# Side-chain swaps in a minibinder against mannose-6-phosphate isomerase

The target is mannose-6-phosphate isomerase from Enterococcus faecium.

Target sequence: MKARADLRRKPRHVKYFPGCSRELLCRCKYFETERICVNKGFSFSVLESSFQVLMCTEGIGGIETPTLTKVLRFNKGDTIFIPAGMGRCHIIGDATLLKIRC

Starting binder sequence: SSEKEEEERKKRKLLAQLDILKRKQEKKLKKMDDSGSGQRMRRSIRAFIKIIDDMKKDVKKNGPPAGSDNLIEAIKEVL

Structure prediction before any mutation:
């Protein structure tokens, strides 16, 4: 029984980049969820096709977007919605995030 | 069978978590000012709620998706 449950569990595939790491947690018909561990910085784009959601699970950080003149700060428990078409965003700090794109 | 029982357990757990996640977004939407400056944000939150609802329907019909263990743990971290 445990062996069959393990067959439905993907091995961890953590990809390392300067200042962050990324791990695909789940991809289904409706959305893709990644864990992003930021220790310096992480950049991504939010295109016109879909919005994205960030959920901070640990730590403290900030996000810069093209439309804000100041860094939007966040900590554990915060959810940040980034509307479609926002463009290039940059996260700073030392935090773990769930990044959901649809 | 115990495989069927385990899948039903995951299904119930995932559906319960999606309900809690949805309510959290609904609370956020309820607190927001309905001014013109917030319409893109409100639209995004509503779209996310709809996606959660569609996923709930799919899970009820087809069971939990591949990778659901990771998703269940991830949602638990934000609740």

All structures and binding effects described here are computed, not measured.

## Asp54Ile

What does Asp54Ile, in the binder's second helix, do to the starting design, the first template?

It is predicted to destabilize the complex greatly. Aspartate rests against target Tyr30, whereas isoleucine only grazes Tyr30 and Cys102. The binder shifts, gaining hydrogen bonds to the target's backbone but losing first-helix packing on target Met55 and Phe81. A branched, nonpolar side chain may fit poorly here.

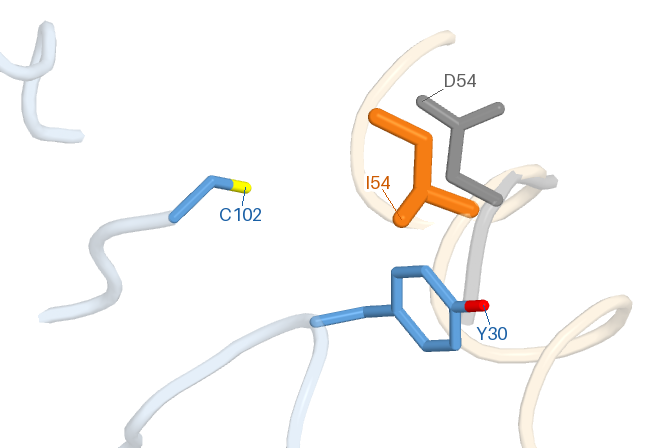
Asp54Ile near target Tyr30 and Cys102, with the old binder laid onto the new pose (old side chain gray, new orange, target residues blue). The close-ups each come from a single predicted structure, whose polar contacts are dashed; the text follows the consensus of the predictions, so the two can differ.

## Met55Arg

How does Met55Arg, one position along the same helix, fare?

The calculation strongly disfavors it. The binder's methionine lies against target Tyr30 and Phe31, and with arginine the binder cannot be placed reliably. These rings probably suit an uncharged neighbor.

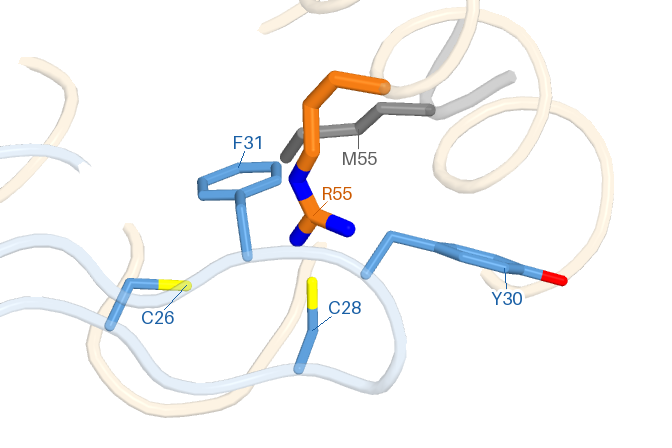
Binder Met55Arg with target Cys26, Cys28, Tyr30 and Phe31.

## Asp54Ala/Glu77Asn

What follows from Asp54Ala/Glu77Asn, in the second and third helices?

The result is a much poorer predicted binder. Alanine still meets target Tyr30. Asparagine gives up glutamate's salt bridge to target Arg35, instead hydrogen bonding to the Thr57 backbone and touching Lys76. The binder also shifts, and neither swap can be blamed alone.

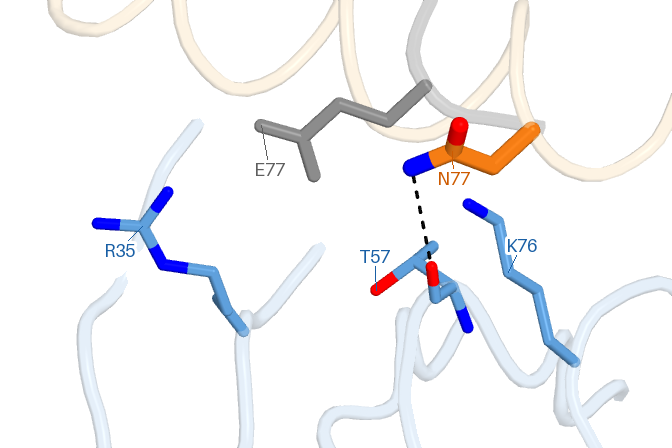
Glu77Asn with target Arg35, Thr57 and Lys76.

## Ser44Ile/Asp54Ala

How does the second helix take Ser44Ile/Asp54Ala?

This variant is predicted to bind far worse. In the template, Ser44 sits against target Phe51 and Phe81, and Asp54 against target Tyr30. The variant has no dependable modelled placement, so contacts cannot show whether added bulk or the missing aspartate matters more.

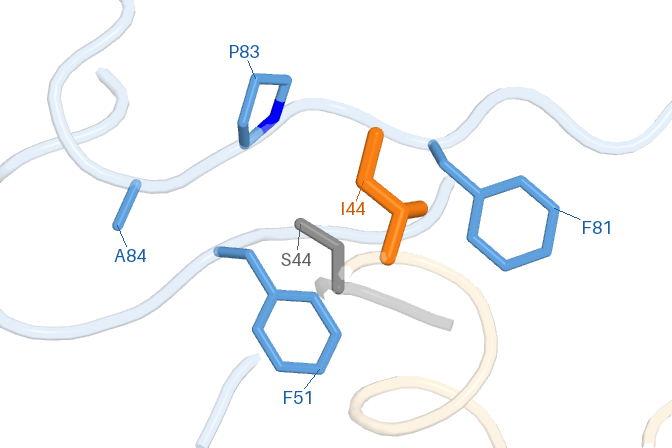
Ser44Ile with target Phe51, Phe81, Pro83 and Ala84.

## Phe48Trp

What happens when Phe48Trp enlarges a ring in the second helix?

The swap is heavily disfavored by the calculation. Phenylalanine nestles among target Phe51, Val53, Met55, Phe81 and Ile100, while tryptophan yields no trustworthy arrangement of the complex. This hydrophobic patch may lack room for a double ring.

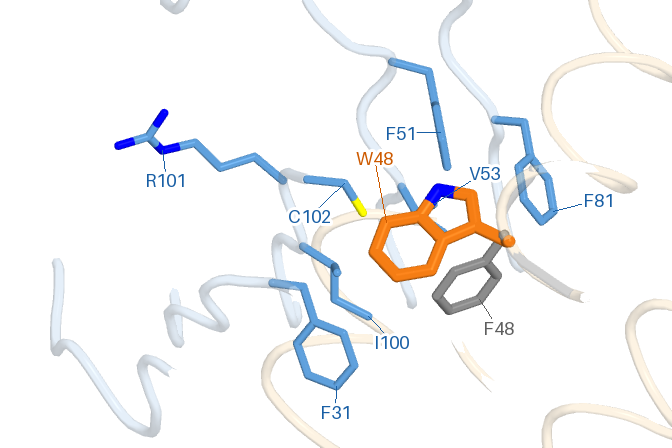
Phe48Trp laid onto the earlier design's pose, with target residues including Phe51, Val53, Phe81 and Ile100.

## Ala47Leu/Glu77Pro

What is the effect of Ala47Leu/Glu77Pro, in the second and third helices?

The pair is predicted to stabilize the complex, and both swaps enter the template. Leucine meets target Phe51 as alanine does, but offers more nonpolar surface. Proline keeps glutamate's contact with target Thr57 without the salt bridge to Arg35. Binder Ile75 now reaches target Leu98, and binder Val78 reaches target Gly77. Improved packing plausibly outweighs the lost charge pair, though the credit cannot be divided.

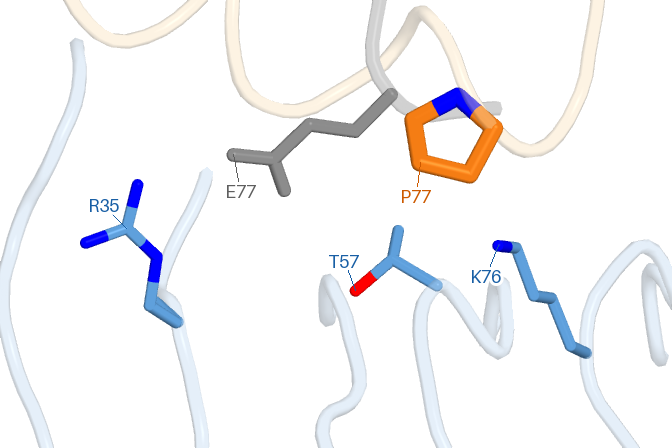
Glu77Pro with target Arg35, Thr57 and Lys76.

## Gly67Ala

How does the new template respond to Gly67Ala, in the loop before the third helix?

Predicted binding becomes far worse. Either residue only brushes target Leu25, and binder Val78 loses its contact with target Gly77. The contacts hardly explain so large an effect; the loop may need backbone angles that glycine adopts more easily.

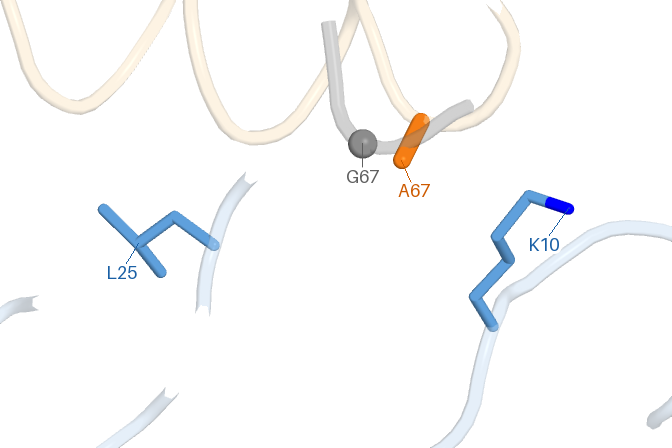
Gly67Ala with target Lys10 and Leu25.

## Ala66Val/Asn70Phe

What comes of Ala66Val/Asn70Phe, in that loop and the third helix?

The calculation disfavors the pair by a wide margin. Valine, like alanine, skims target Leu25 and Cys26. Phenylalanine settles on target Leu25, which asparagine only grazes. However, binder Gln25 and Lys28 leave target Phe81, and Lys28 loses its hydrogen bond to the backbone of target Thr79. The local gain seems to cost the first helix its hold.

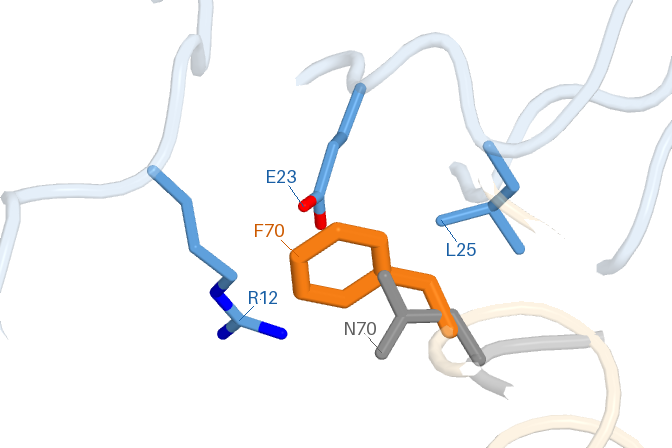
Asn70Phe with target Arg12, Glu23 and Leu25.

## Asp54Val/Met55Val

How do the adjacent valines of Asp54Val/Met55Val fare in the second helix?

They make a far poorer predicted binder. Position 54 stays on target Tyr30, and position 55 adds Tyr30 to its contact with target Phe31, so the contacts leave the result unexplained. Valine's low helix propensity may contribute.

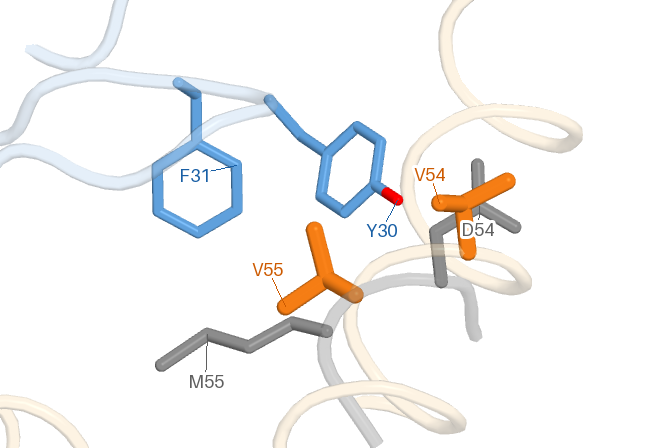
Binder Asp54Val/Met55Val with target Tyr30 and Phe31.

## Ile45Phe/Asp69Ser

What does Ile45Phe/Asp69Ser, in the second and third helices, change?

It is predicted to destabilize the complex severely. Position 45 touches target Phe81 before and after, and position 69 has no lasting target partner. Binder Lys28 loses target Phe81 and its hydrogen bond to the Thr79 backbone. The new ring might crowd out the lysine, but this trial does not isolate it.

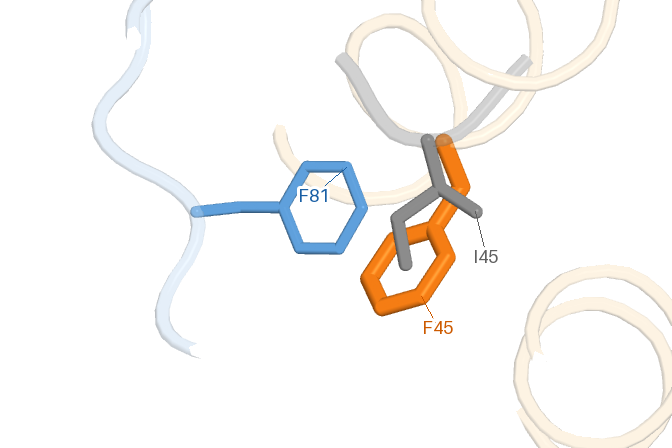
Ile45Phe with target Phe81.

## Phe48Leu/Val78Ala

What happens when Phe48Leu/Val78Ala shrinks side chains in the second and third helices?

The variant is predicted to bind much worse. Leucine contacts target Thr79 in place of phenylalanine's hydrophobic cluster, and alanine scarcely reaches target Met55 and Thr57, against which valine rests. The binder shifts and loses first-helix contacts. Together, the smaller side chains probably underfill the interface.

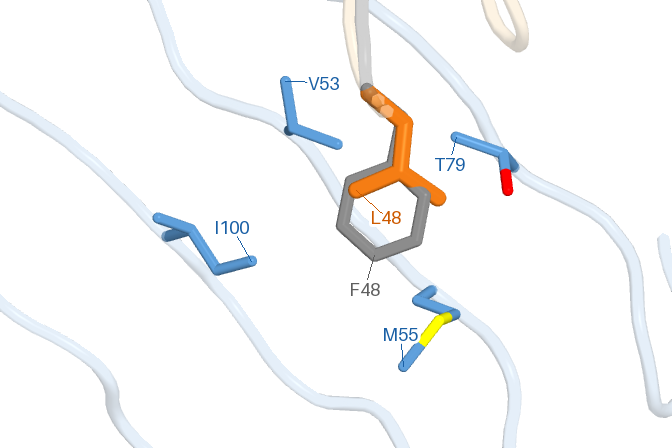
Phe48Leu with target Val53, Met55, Thr79 and Ile100, the old binder laid onto the new pose.

## Gln17Phe

What does Gln17Phe do in the first helix?

It is predicted to stabilize the complex greatly, and it joins the template. Glutamine has no lasting target contact, whereas phenylalanine lies against target Met55 and Leu98. Binder Leu18 gains target Phe31, and binder Lys24 gains target Met55 and a hydrogen bond to the Gly77 backbone. Binder Gln25, Lys28 and Arg40 lose contacts, but covering nonpolar surface with the ring likely more than compensates.

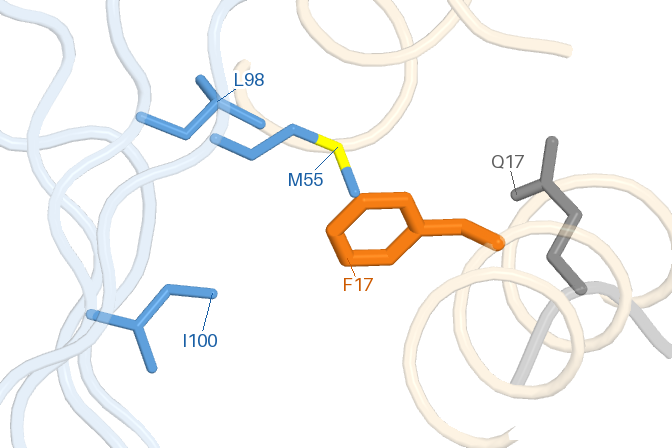
Gln17Phe with target Met55, Leu98 and Ile100.

## Ser44Ile/Asp54Ala with Phe17 present

How does Ser44Ile/Asp54Ala fare on this template?

Again the calculation strongly disfavors it. Isoleucine adds target Phe51 and Pro83 to serine's contact with Phe81, and alanine stays on target Tyr30. Yet binder Phe17 loses target Met55 and Leu98, and binder Leu18 loses target Phe31. The extra packing apparently cannot replace these first-helix contacts.

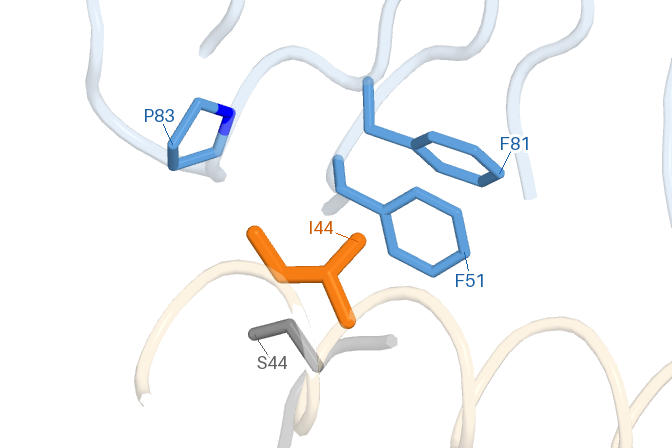
Ser44Ile with target Phe51, Phe81 and Pro83.

## Ile45Leu/Leu71Phe

What results from Ile45Leu/Leu71Phe, nonpolar exchanges in the second and third helices?

A much poorer predicted binder emerges. Position 45 keeps target Phe81, while the ring at 71 adds target Phe31 to Leu25, Cys26 and Thr33. Binder Leu18 loses that same Phe31, and binder Phe17 loses target Leu98. The helices may be competing for space, although neither swap is tested alone.

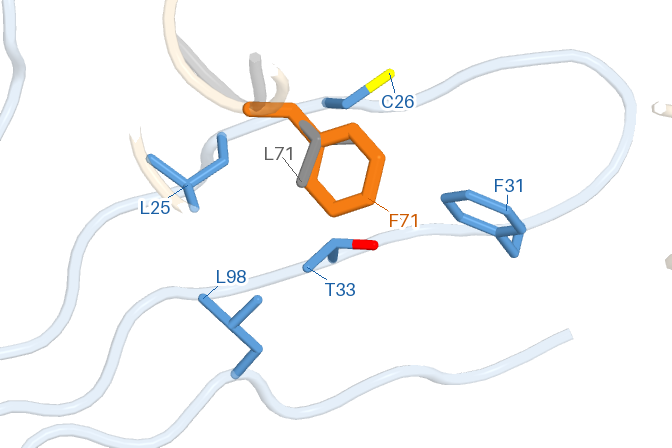
Leu71Phe with target Leu25, Cys26, Phe31, Thr33 and Leu98.

## Lys24Ala/Lys28Arg

How does the first helix take Lys24Ala/Lys28Arg?

Predicted binding is about the same, and the template stays. Alanine keeps target Thr79 but loses target Met55 and the hydrogen bond to the Gly77 backbone. Arginine retains target Phe81 and adds hydrogen bonds to the backbone and side chain of Thr79. Gains and losses may cancel.

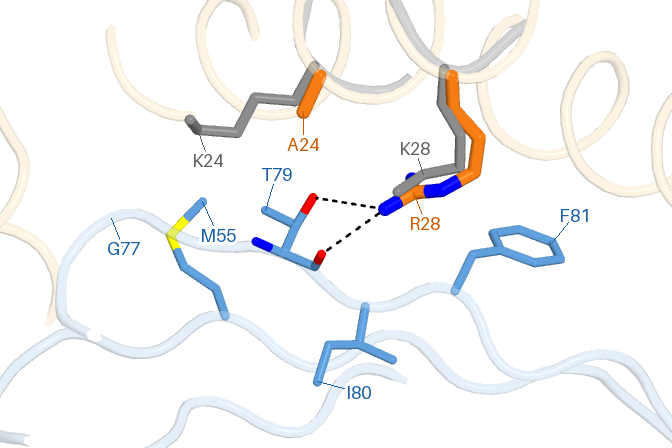
Lys24Ala/Lys28Arg with target Met55, Gly77, Thr79, Ile80 and Phe81.

## Ala74Ser

What does the added hydroxyl of Ala74Ser do in the third helix?

The calculation is essentially indifferent, and the swap is not kept. Alanine rests on target Leu25, whereas serine lightly brushes Leu25, Arg35, Thr57 and Leu98. Either small side chain seems to fit.

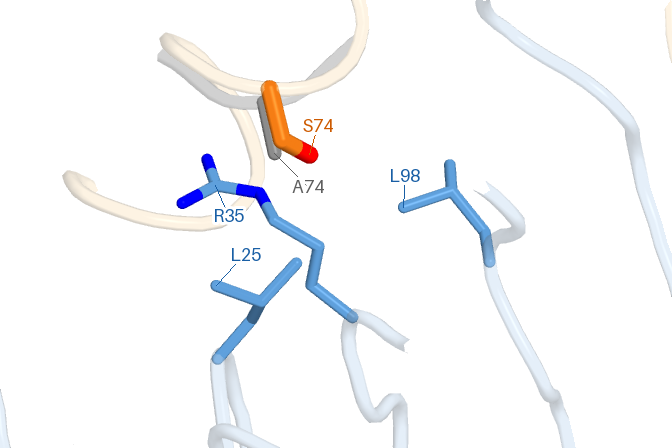
Ala74Ser with target Leu25, Arg35 and Leu98.

## Gln17Phe/Ala47Leu/Glu77Pro

The best design carries Gln17Phe/Ala47Leu/Glu77Pro. It is predicted to bind far better than the starting design, and its interface is modelled with confidence.

Final binder sequence: SSEKEEEERKKRKLLAFLDILKRKQEKKLKKMDDSGSGQRMRRSIRLFIKIIDDMKKDVKKNGPPAGSDNLIEAIKPVL

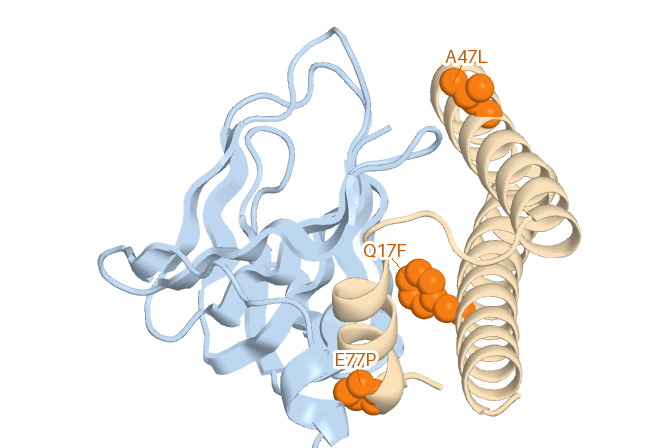
The whole final complex, with the target pale blue, the binder pale orange and the side chains that differ from the start as orange spheres.

## What this target wants from a binder

The predictions favor a largely hydrophobic interface shared by all three helices. Binder Phe48 sits among target Phe51, Val53, Phe81 and Ile100, and phenylalanine seems the appropriate size: tryptophan is disfavored, as is leucine when paired with Val78Ala. A ring at binder position 17, covering target Met55 and Leu98, gives the clearest gain. Binder Leu47 and Pro77 are favored as a pair, against target Phe51 and Thr57 respectively, even without the salt bridge to target Arg35.

Near target Tyr30 and Phe31, the predictions favor keeping binder Asp54 and Met55, and in the binder's loop they favor Gly67. Evidence for a small residue at 44 and for aliphatic Ile45, Leu71 and Val78 comes only from paired swaps. Binder position 74 accepts alanine or serine, and Lys24Ala/Lys28Arg is tolerated as a pair.

The predictions argue against arginine at binder position 55, nonpolar replacements for Asp54, and added bulk that gains a local contact while the first helix loses its own.